# Antibody variants against y4bD/y4pK

The target is the uncharacterized protein y4bD/y4pK from Sinorhizobium fredii.

Target sequence: MRIEFEVTHPFHPWRGQRFVLSTRKQNWGEDRVMFYDADGRLRSLLASWTDVAAPDVFIQIAAGRSFVRPDDLATLAALIEQIERSHGG

Starting antibody Fv, numbered sequentially along each chain: VH: EVQLVQSGAEVKKPGESLKISCKGSGYNFKTSMIGWVRQMPGKGLEWMGIIALDTNVKRYSPSFQGQVTISADKSISTAYLQWSSLKASDTAMYYCARYLNGSELGKSMDYWGQGTLVTVSS VL: QSVLTQPPSVSGAPGQRVTISCTGSSSNIGGFFDVHWYQQLPGTAPKLLIYGWDNRLSGVPDRFSGSKSGTSASLAITGLQSEDEADYYCQSFDESLEIYVFGGGTKLTVL

Computed backbone of the complex, before any changes:
């Protein structure tokens, strides 16, 4: 299963970029995501600087916990619009 | 044309407050970040802090945390740097510079203001 | 002392090649974060010269180039000219501090 994440730290150079999760390591009090960049180099970030630490509402809805409902899609659309408005203003 | 225009030079006494400005034009101010840089006379550049205009989130260098306040008024495309009580050691040139969100310039400070000279003396 | 270390000064004769180093750590340059270079001519505001460690800003002569290896970056200037006399600063993001940091600056003197 391909899991993607976005860098969310507001001042990080990679903010807003998306990557494919290679592995997640929770060792020695750190929680890091490992991924390959466009040049094929292995990199890491703290998981807290990404959205990987939060449940993906769309994946949870689609992953068989429920059925496809118009309300679920409308909820996701409203949340996305809310996020976009906050970033724009 | 992208421009950052800073407020004029200031001569102040220790203990006085001060708020200097940085007005951006020629681009979408609200989707950028503004950083502030101090340069003491004859010295190098010191990164002071940054504000992200889309989220209003701020971050300061440890050396400046609690020493200055960074803010913005997006309605007039202006960022601010503010002291509540100036010290003689605050005498320096202060620059603002923008960070453009997106991948084009790699989160560099691509446009700089002309600087605001602040002189604090008795 | 600066998080990113630069030599305080370098010099060269016209037409020569000089390099300016910028040494950091695994929390910044070694973490594969971009390195930006700024030129500050006497009495003026700094200006962006190189971004992303090797990309020249539009209008910057191709005799300026950047490189990066390990925890260090370099600015090279070939065909040195008197107008290149300036202070040069490197900048990167530091993951531990969660801020951008400048090097201490390098004064380039053209002999």
């Amino acid at each position: 299963m391909r899991i993607e994440f976005e860098v969310t730290h507001p001042f990080h150079p990679w903010r807003g970029q998306r990557f494919v999760l290679s592995t997640r390591k929770q060792n020695w009090g750190e929680d890091r995501v490992m991924f390959y960049d466009a040049d094929g180099r292995l990199r890491s970030l703290l998981a807290s600087w990404t959205d990987v630490a939060a449940p993906d509402v769309f994946i949870q809805i689609a992953a068989g916990r429920s059925f496809v409902r118009p309300d679920d899609l409308a909820t996701l659309a409203a949340l996305i619009e809310q996020i976009e408005r906050s970033h724009g203003g | 044309e992208v421009q950052l225009v800073q407020s004029g030079a200031e001569v102040k006494k220790p203990g006085e407050s001060l708020k200097i400005s940085c007005k951006g034009s020629g681009y979408n101010f609200k989707t950028s970040m503004i950083g502030w840089v101090r340069q003491m006379p004859g010295k190098g550049l010191e990164w002071m802090g940054i504000i992200a205009l889309d989220t209003n989130v701020k971050r300061y260098s440890p050396s400046f945390q609690g020493q200055v306040t960074i803010s913005a008024d997006k309605s007039i495309s202006t960022a601010y740097l503010q002291w509540s009580s100036l010290k003689a050691s605050d005498t320096a040139m202060y620059y603002c510079a923008r960070y453009l969100n997106g991948s084009e310039l790699g989160k560099s400070m691509d446009y700089w203001g002309q600087g605001t000279l602040v002189t604090v003396s008795s | 002392q600066s998080v990113l270390t630069q030599p305080p000064s370098v010099s060269g004769a016209p037409g020569q090649r000089v390099t300016i180093s910028c040494t950091g750590s695994s929390s910044n340059i070694g973490g594969f974060f971009d390195v930006h270079w700024y030129q500050q001519l006497p009495g003026t505001a700094p200006k962006l010269l190189i971004y992303g460690w090797d990309n020249r800003l539009s209008g910057v002569p191709d005799r300026f180039s950047g490189s990066k290896s390990g925890t260090s970056a370099s600015l090279a200037i070939t065909g040195l000219q008197s107008e290149d006399e300036a202070d040069y600063y490197c900048q990167s993001f530091d993951e531990s501090l969660e801020i951008y940091v400048f090097g201490g600056g390098t004064k380039l003197t053209v002999l």

All structures and binding effects here come from computation, not measurement.

## The heavy-chain loops CDR-H2 and CDR-H3

Does the heavy-chain p.Asn101Thr + p.Gly102Ile variant have less affinity than the starting design? No, its predicted affinity is about the same. Both changes put branched side chains into CDR-H3, but neither antibody can be placed reliably on the target. The start remains the running best.

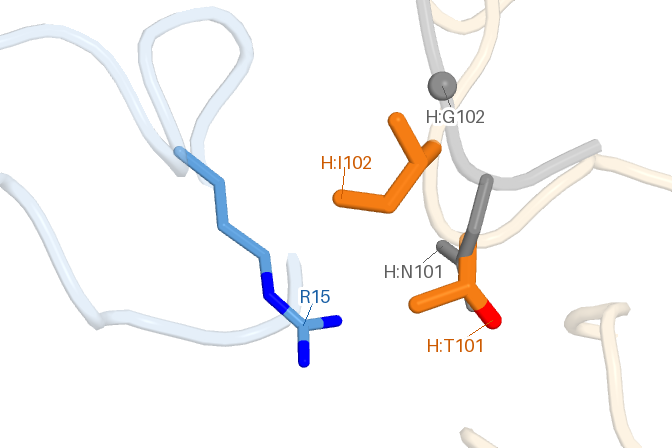
Heavy-chain p.Asn101Thr + p.Gly102Ile near target Arg15, with old side chains in gray, new ones in orange and target residues in blue. Each close-up shows one of several predicted models, with close polar atoms joined by dashes; the discussion ignores those that don't recur across predictions.

Is heavy-chain p.Ile51Met + p.Asp54Tyr + p.Lys58Phe a better, worse or equivalent binder? It is predicted to be worse. CDR-H2 trades two charged residues for aromatic rings and gains a flexible methionine. With the binding geometry uncertain, no contact explains the decline.

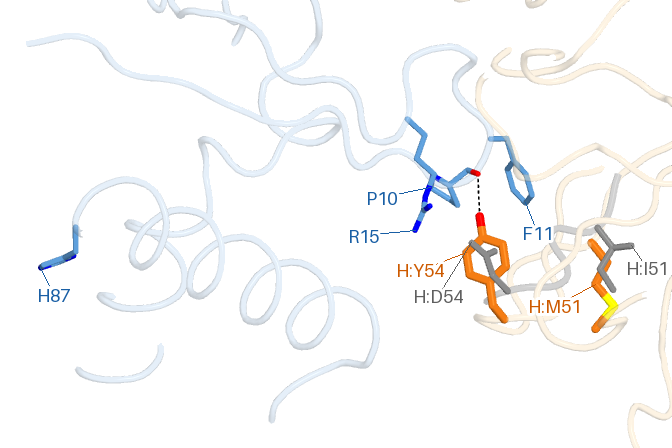
Heavy-chain p.Ile51Met + p.Asp54Tyr with target Pro10, Phe11, Arg15 and His87.

Is heavy-chain p.Val57Leu likely to gain or lose affinity? Likely neither, as computed affinity holds. This slightly longer hydrophobic side chain in CDR-H2 leaves the antibody's placement unresolved.

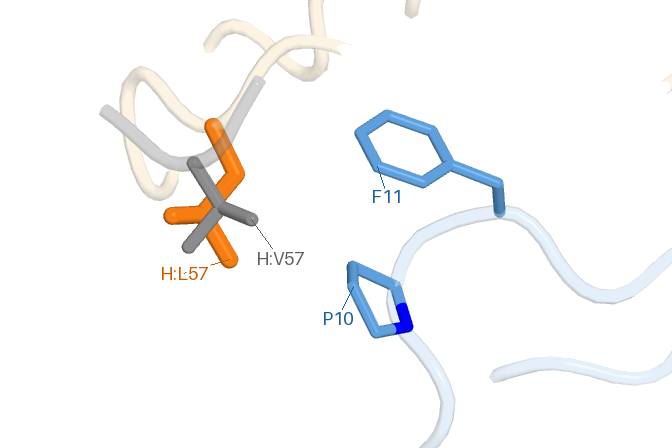
Heavy-chain p.Val57Leu beside target Pro10 and Phe11.

Does heavy-chain p.Asn101Trp retain less affinity than the running best? No, it is expected to retain about as much. A large indole replaces a small amide in CDR-H3, and no dependable binding mode emerges.

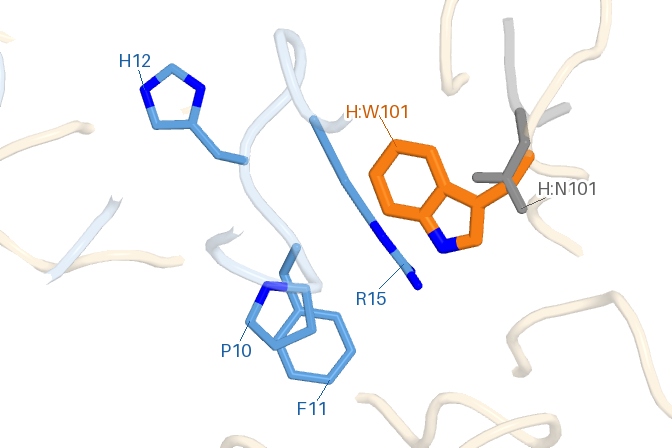
Heavy-chain p.Asn101Trp with target Pro10, Phe11, His12 and Arg15.

Does heavy-chain p.Ala52Phe make a better, worse or equivalent binder? A worse one, by prediction. A ring in place of a methyl group could crowd CDR-H2, although there is no trustworthy complex to confirm this.

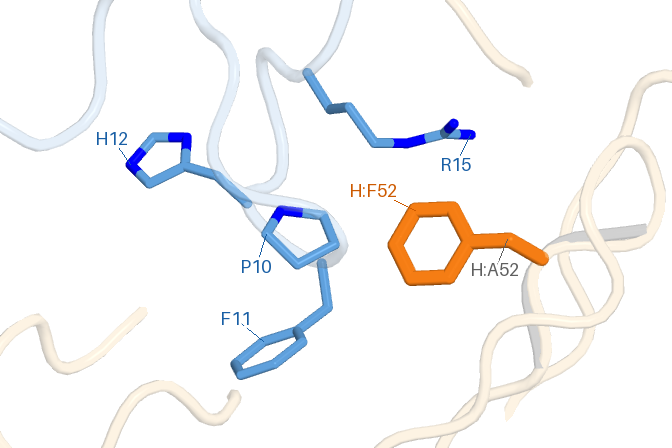
Heavy-chain p.Ala52Phe overlaid near target Pro10, Phe11, His12 and Arg15.

Is heavy-chain p.Val57Leu + p.Gly102Ile likely to gain or lose affinity? Probably neither, as modelled affinity stays level. Adding hydrophobic bulk to CDR-H2 and CDR-H3 together is not enough to settle the antibody onto the target.

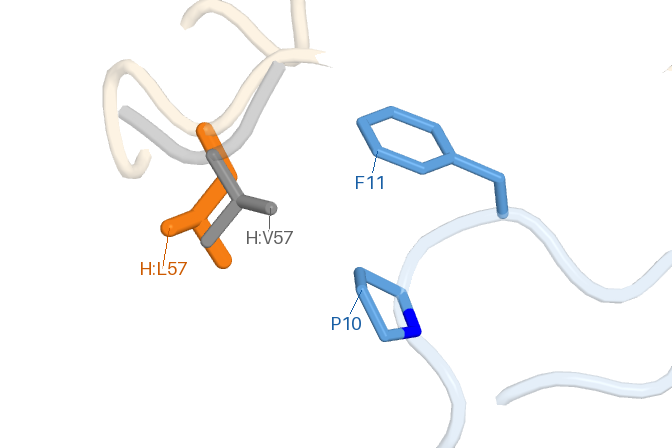
Heavy-chain p.Val57Leu, one change of the pair, with target Pro10 and Phe11.

Does heavy-chain p.Asp54Ser retain less affinity than the running best? Yes, it is predicted to retain less. Both serine here and tyrosine in the earlier combination remove a negative charge from CDR-H2, which suggests that the carboxylate is useful. The structures are too uncertain to identify a partner for it, and the start is still the running best.

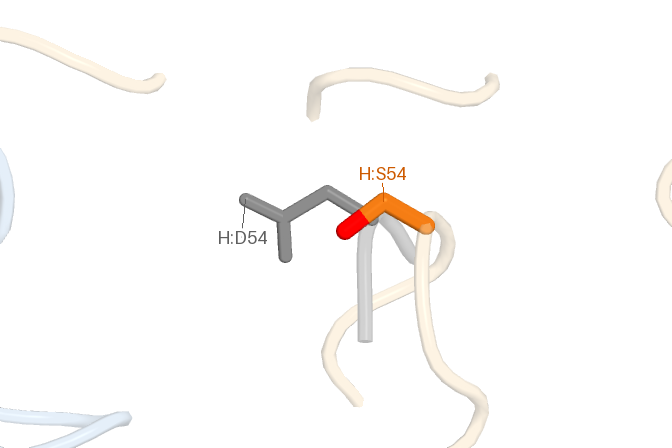
Heavy-chain p.Asp54Ser overlaid, with no target residue near enough to draw.

## CDR-H2 and the light-chain loop CDR-L1

Is heavy-chain p.Val57Leu + light-chain p.Phe33Glu a better, worse or equivalent binder? It is predicted to be better, and both changes enter the running best. The antibody now has a well-defined position on the target. Heavy-chain Leu57 rests against target Pro10 and Phe11, while light-chain Glu33 in CDR-L1 lies against target His12 and hydrogen-bonds to it.

Leucine suits the nonpolar rings of proline and phenylalanine, and glutamate offers histidine a hydrogen-bond acceptor that the old phenyl ring lacks. Since the leucine alone makes no difference, the glutamate probably drives the gain, though it may need the leucine alongside it.

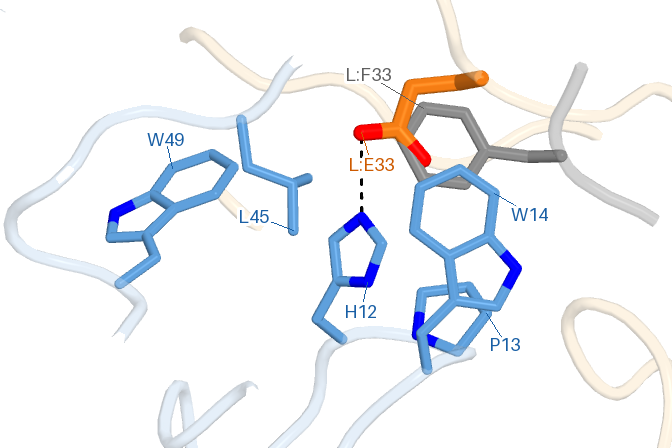
Light-chain p.Phe33Glu with target His12, Pro13, Trp14, Leu45 and Trp49.

Should heavy-chain p.Lys58Tyr gain or lose affinity? Neither is expected, so the running best stands. The CDR-H2 lysine only grazes target Phe11. Tyrosine leans on target His87 and Gly89 and makes a backbone hydrogen bond to His87. Neighboring heavy-chain Leu57 also bonds to His87 through its backbone and touches both that residue and target Ile83. However, light-chain Gly52 loses its backbone hydrogen bond to target Arg41, so the new contacts may reflect a shift in seating with no net benefit.

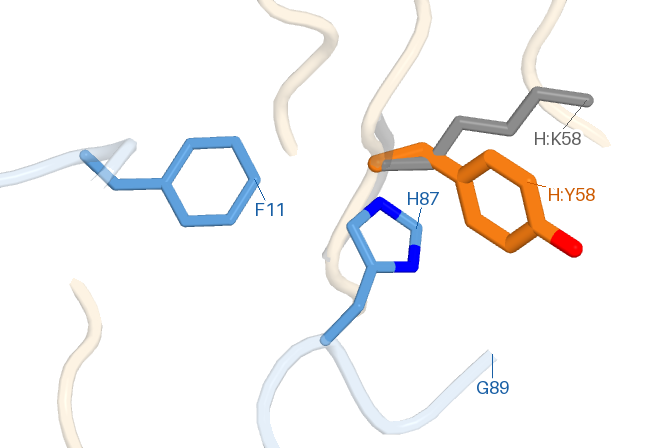
Heavy-chain p.Lys58Tyr overlaid with target Phe11, His87 and Gly89.

## The light-chain aromatic residues

Does heavy-chain p.Ser103Ala + light-chain p.Phe32Gly + light-chain p.Trp53Asp retain less affinity than the running best? No, computed affinity is about the same, and the changes are not kept. Serine and alanine at heavy-chain 103 both just brush target Gln17. Glycine at light-chain 32 gives up the ring's packing against target Met34, Leu42, Arg43 and Ser44 but preserves the backbone hydrogen bond to Arg43.

In CDR-L2, light-chain Trp53 lies against target Arg41 and Arg43, and aspartate forms salt bridges with both instead. Elsewhere, heavy-chain Lys107 gains a hydrogen bond to the backbone of target Arg15, light-chain Lys68 comes close to the like charge of target Arg43, and heavy-chain Met33 and light-chain Tyr100 lose their packing against target Phe11. The new polar bonds plausibly offset these costs.

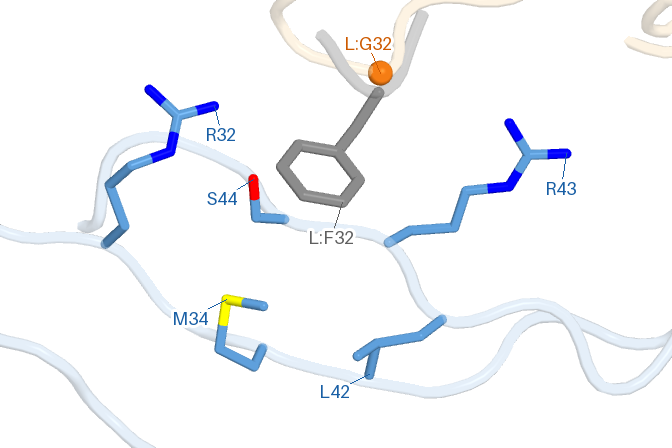
Light-chain p.Phe32Gly with target Arg32, Met34, Leu42, Arg43 and Ser44.

Is light-chain p.Trp53Leu a better, worse or equivalent binder? Equivalent, by prediction, so tryptophan stays. Where the broad indole covers target Arg41 and Arg43, leucine hardly reaches Arg41, and light-chain Gly52 loses its backbone bond to that arginine. In exchange, backbone hydrogen bonds appear from heavy-chain Gly102 to target Arg15 and from light-chain Gly30 to target His87, while light-chain Phe32 meets target Ile83. These adjustments may make up for the missing ring.

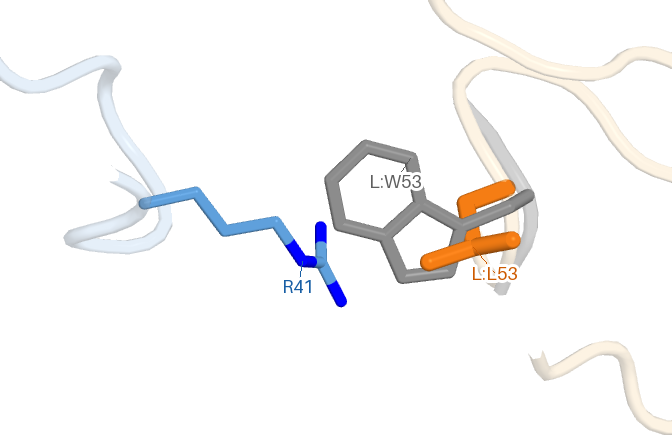
Light-chain p.Trp53Leu overlaid beside target Arg41.

Is light-chain p.Tyr100Lys likely to gain or lose affinity? Likely neither, as predicted affinity holds and the running best is unchanged. This CDR-L3 tyrosine hydrogen-bonds to the backbone of target Phe11 and sits against Phe11 and Pro13, whereas lysine only skims Pro13. Heavy-chain Met33 also parts from target Phe11, light-chain Phe32 parts from target Met34, and heavy-chain Glu104 approaches the like charge of target Asp39. The contacts do not explain why these losses are tolerated.

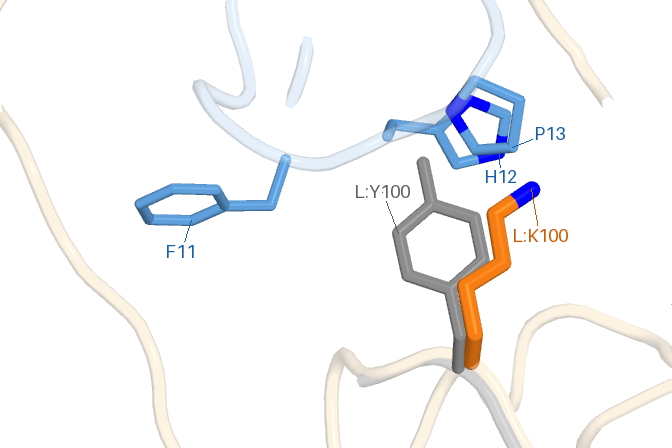
Light-chain p.Tyr100Lys with target Phe11, His12 and Pro13.

## Both chains around target Phe11 and Arg43

Does heavy-chain p.Met33Arg + heavy-chain p.Ser103Ala + light-chain p.Phe32Gly retain less affinity than the running best? Yes, it is predicted to retain far less. Before the changes, heavy-chain Met33 in CDR-H1 presses against target Phe11, and light-chain Phe32 covers the strand around target Arg43. Afterward, the antibody has no reliable placement.

The alanine and glycine are tolerated in an earlier variant, so suspicion falls on the charged arginine beside a hydrophobic ring. That earlier variant also has the salt bridges of light-chain Asp53, however, so the missing phenylalanine may cost more here.

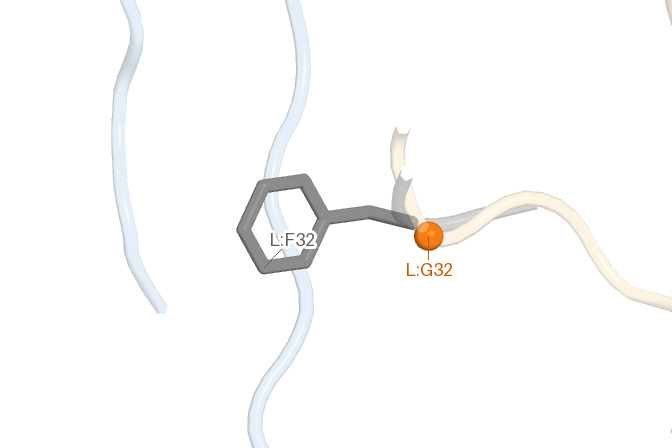
Light-chain p.Phe32Gly overlaid, with no target residue within drawing distance.

Is light-chain p.Glu33Leu + p.Tyr100Val a better, worse or equivalent binder? It is computed to be equivalent and is not carried forward. Neither new side chain can make the old hydrogen bonds to target His12 and the Phe11 backbone. The antibody sits differently, with light-chain Leu33 against target Lys25 and light-chain Val100 against target Trp28. The tie therefore says little about whether the original arrangement can spare its glutamate.

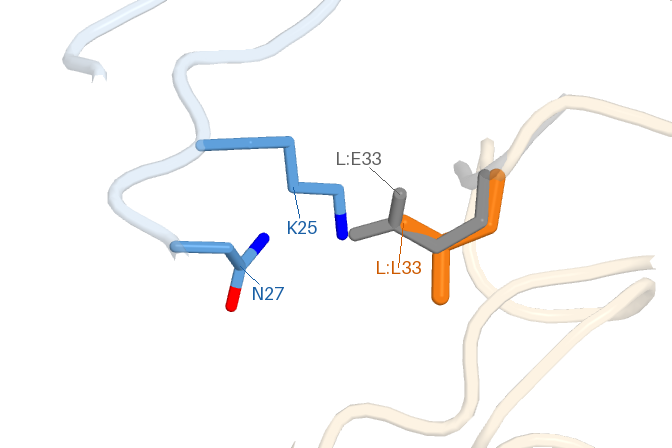
Light-chain p.Glu33Leu overlaid with target Lys25 and Asn27.

Should heavy-chain p.Met33Arg + heavy-chain p.Thr55Val + light-chain p.Phe32Tyr gain or lose affinity? It is expected to lose affinity, and its binding geometry becomes uncertain. Heavy-chain Thr55 in CDR-H2 has only a glancing contact with target Arg15 to lose, and tyrosine keeps a ring at light-chain 32, though with an added hydroxyl. Replacing the methionine beside target Phe11 is again a plausible cause, but the three effects cannot be separated.

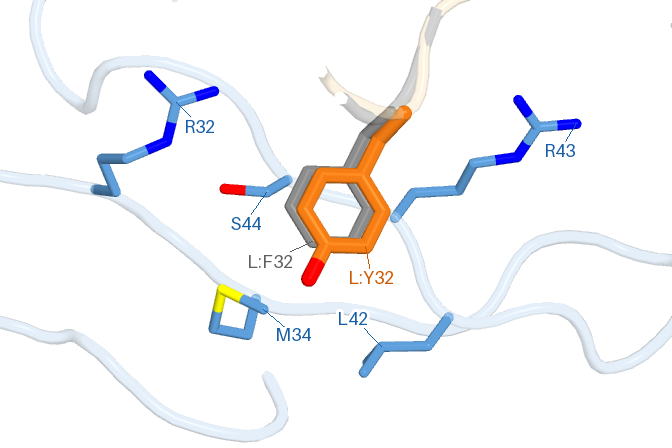
Light-chain p.Phe32Tyr with target Arg32, Met34, Leu42, Arg43 and Ser44.

Does heavy-chain p.Ile50Arg + light-chain p.Phe32Ser + light-chain p.Tyr100Lys retain less affinity than the running best? Yes, far less by prediction, and no dependable complex remains. Heavy-chain Ile50 in CDR-H2 and light-chain Tyr100 both flank target Phe11, and both become positively charged, while serine removes the ring that lies along target Leu42 to Ser44. The lysine is tolerated alone, so the arginine, the serine or the accumulated loss of packing is probably responsible.

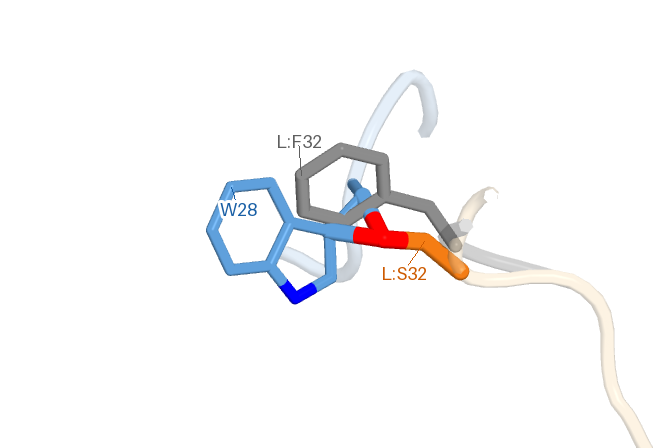
Light-chain p.Phe32Ser overlaid near target Trp28.

## The heavy chain along target Phe11 to Gln17

Is heavy-chain p.Lys58Ile + p.Asn101Thr + p.Met109Asn a better, worse or equivalent binder? It is predicted to be far better, and all three changes join the running best. The contacts do not account for so large a gain. Both before and after, heavy-chain position 58 grazes target Phe11, position 101 grazes target Arg15, and position 109 has no lasting contact with the target. The changes might favor the bound shapes of CDR-H2 and CDR-H3, but none can be credited individually.

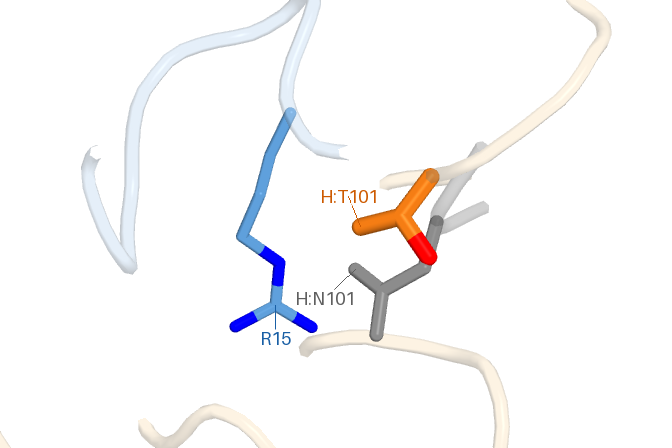
Heavy-chain p.Asn101Thr overlaid beside target Arg15.

Is heavy-chain p.Met33Arg + p.Leu105Ile likely to gain or lose affinity? It is predicted to lose affinity. Arginine hydrogen-bonds to the backbone of target Phe11 and His12, but the methionine's packing against Phe11 disappears, as does that of light-chain Tyr100. In CDR-H3, heavy-chain position 105 gives up only a faint contact with target Gln17. Every variant with arginine at heavy-chain 33 fares worse, which suggests that polar bonds are a poor substitute for nonpolar contact here, although the change is never tested alone.

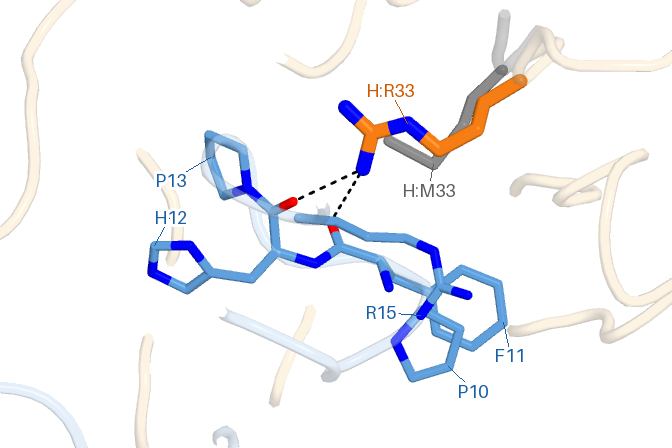
Heavy-chain p.Met33Arg with target Pro10, Phe11, His12, Pro13 and Arg15.

Does heavy-chain p.Gly102Ile retain less affinity than the running best? No, it is predicted to hold more, and the change is kept. The CDR-H3 glycine makes backbone hydrogen bonds to target Arg15 and Gln17. Isoleucine instead bonds backbone to backbone with target Pro13 and nestles against Pro13 and Trp14, whose rings suit a hydrophobic side chain. Light-chain Phe93 also gains contact with target His9. The same change brings no benefit in two early combinations, so it may help only once the rest of the interface holds the loop in place.

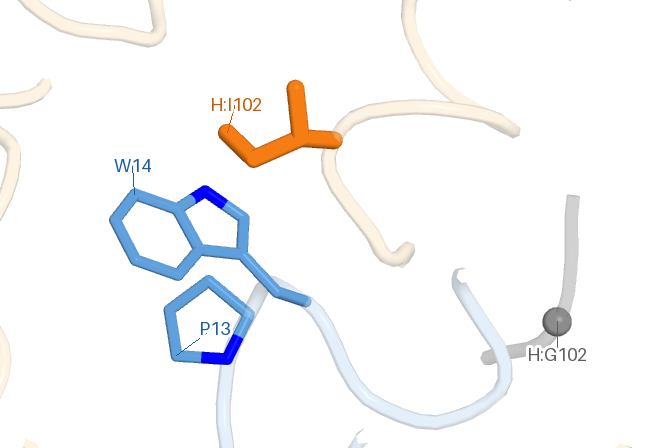
Heavy-chain p.Gly102Ile overlaid with target Pro13 and Trp14.

## The whole interface

The best design overall carries heavy-chain p.Val57Leu + p.Lys58Ile + p.Asn101Thr + p.Gly102Ile + p.Met109Asn and light-chain p.Phe33Glu. It is predicted to bind far better than the start, with a confidently modelled interface.

Final sequence: VH: EVQLVQSGAEVKKPGESLKISCKGSGYNFKTSMIGWVRQMPGKGLEWMGIIALDTNLIRYSPSFQGQVTISADKSISTAYLQWSSLKASDTAMYYCARYLTISELGKSNDYWGQGTLVTVSS VL: QSVLTQPPSVSGAPGQRVTISCTGSSSNIGGFEDVHWYQQLPGTAPKLLIYGWDNRLSGVPDRFSGSKSGTSASLAITGLQSEDEADYYCQSFDESLEIYVFGGGTKLTVL

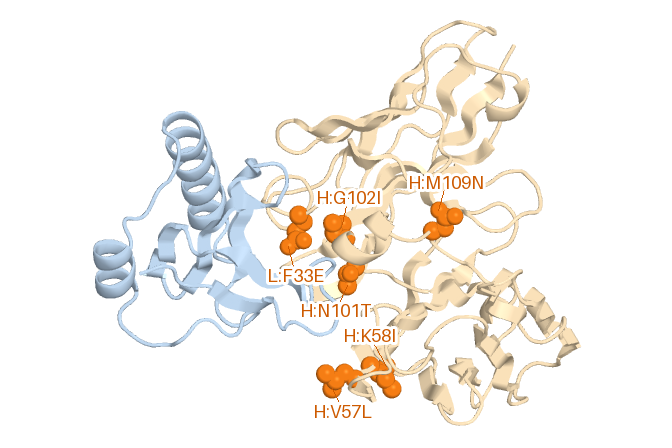
The final complex, with the target in pale blue, the antibody in pale orange and side chains that differ from the start as orange spheres.

The predictions favor a hydrophobic cradle for the target loop from Pro10 to Trp14. Heavy-chain Met33, Ile50, Ala52 and Leu57 surround target Phe11, joined by heavy-chain Arg59 and light-chain Tyr100. Branched side chains at heavy-chain 101 and 102 cover target Pro13 and its neighbors, and the favored design pairs them with heavy-chain Ile58 and Asn109, whose roles are unexplained. Aromatic rings extend the surface, with light-chain Phe93 against target His9, His12, Pro13 and Trp49, and light-chain Phe32 against target Arg43, Ser44, Leu76 and Leu79.

Around this core, the predictions favor acidic side chains facing the target's histidines and arginines. Light-chain Glu33 and Glu98 hydrogen-bond to target His12 and His9, respectively. Heavy-chain Asp54 pairs with target Arg15, and light-chain Asp34, Asp54 and Glu95 pair with target Arg43, Arg41 and Arg32, in that order. Light-chain positions 53 and 100 tolerate quite different side chains.

The predictions argue against a bulky ring at heavy-chain 52 and against removing the charge at heavy-chain 54. On the evidence of combined changes, they also disfavor arginine at heavy-chain 33 or 50, where target Phe11 appears best served by nonpolar neighbors.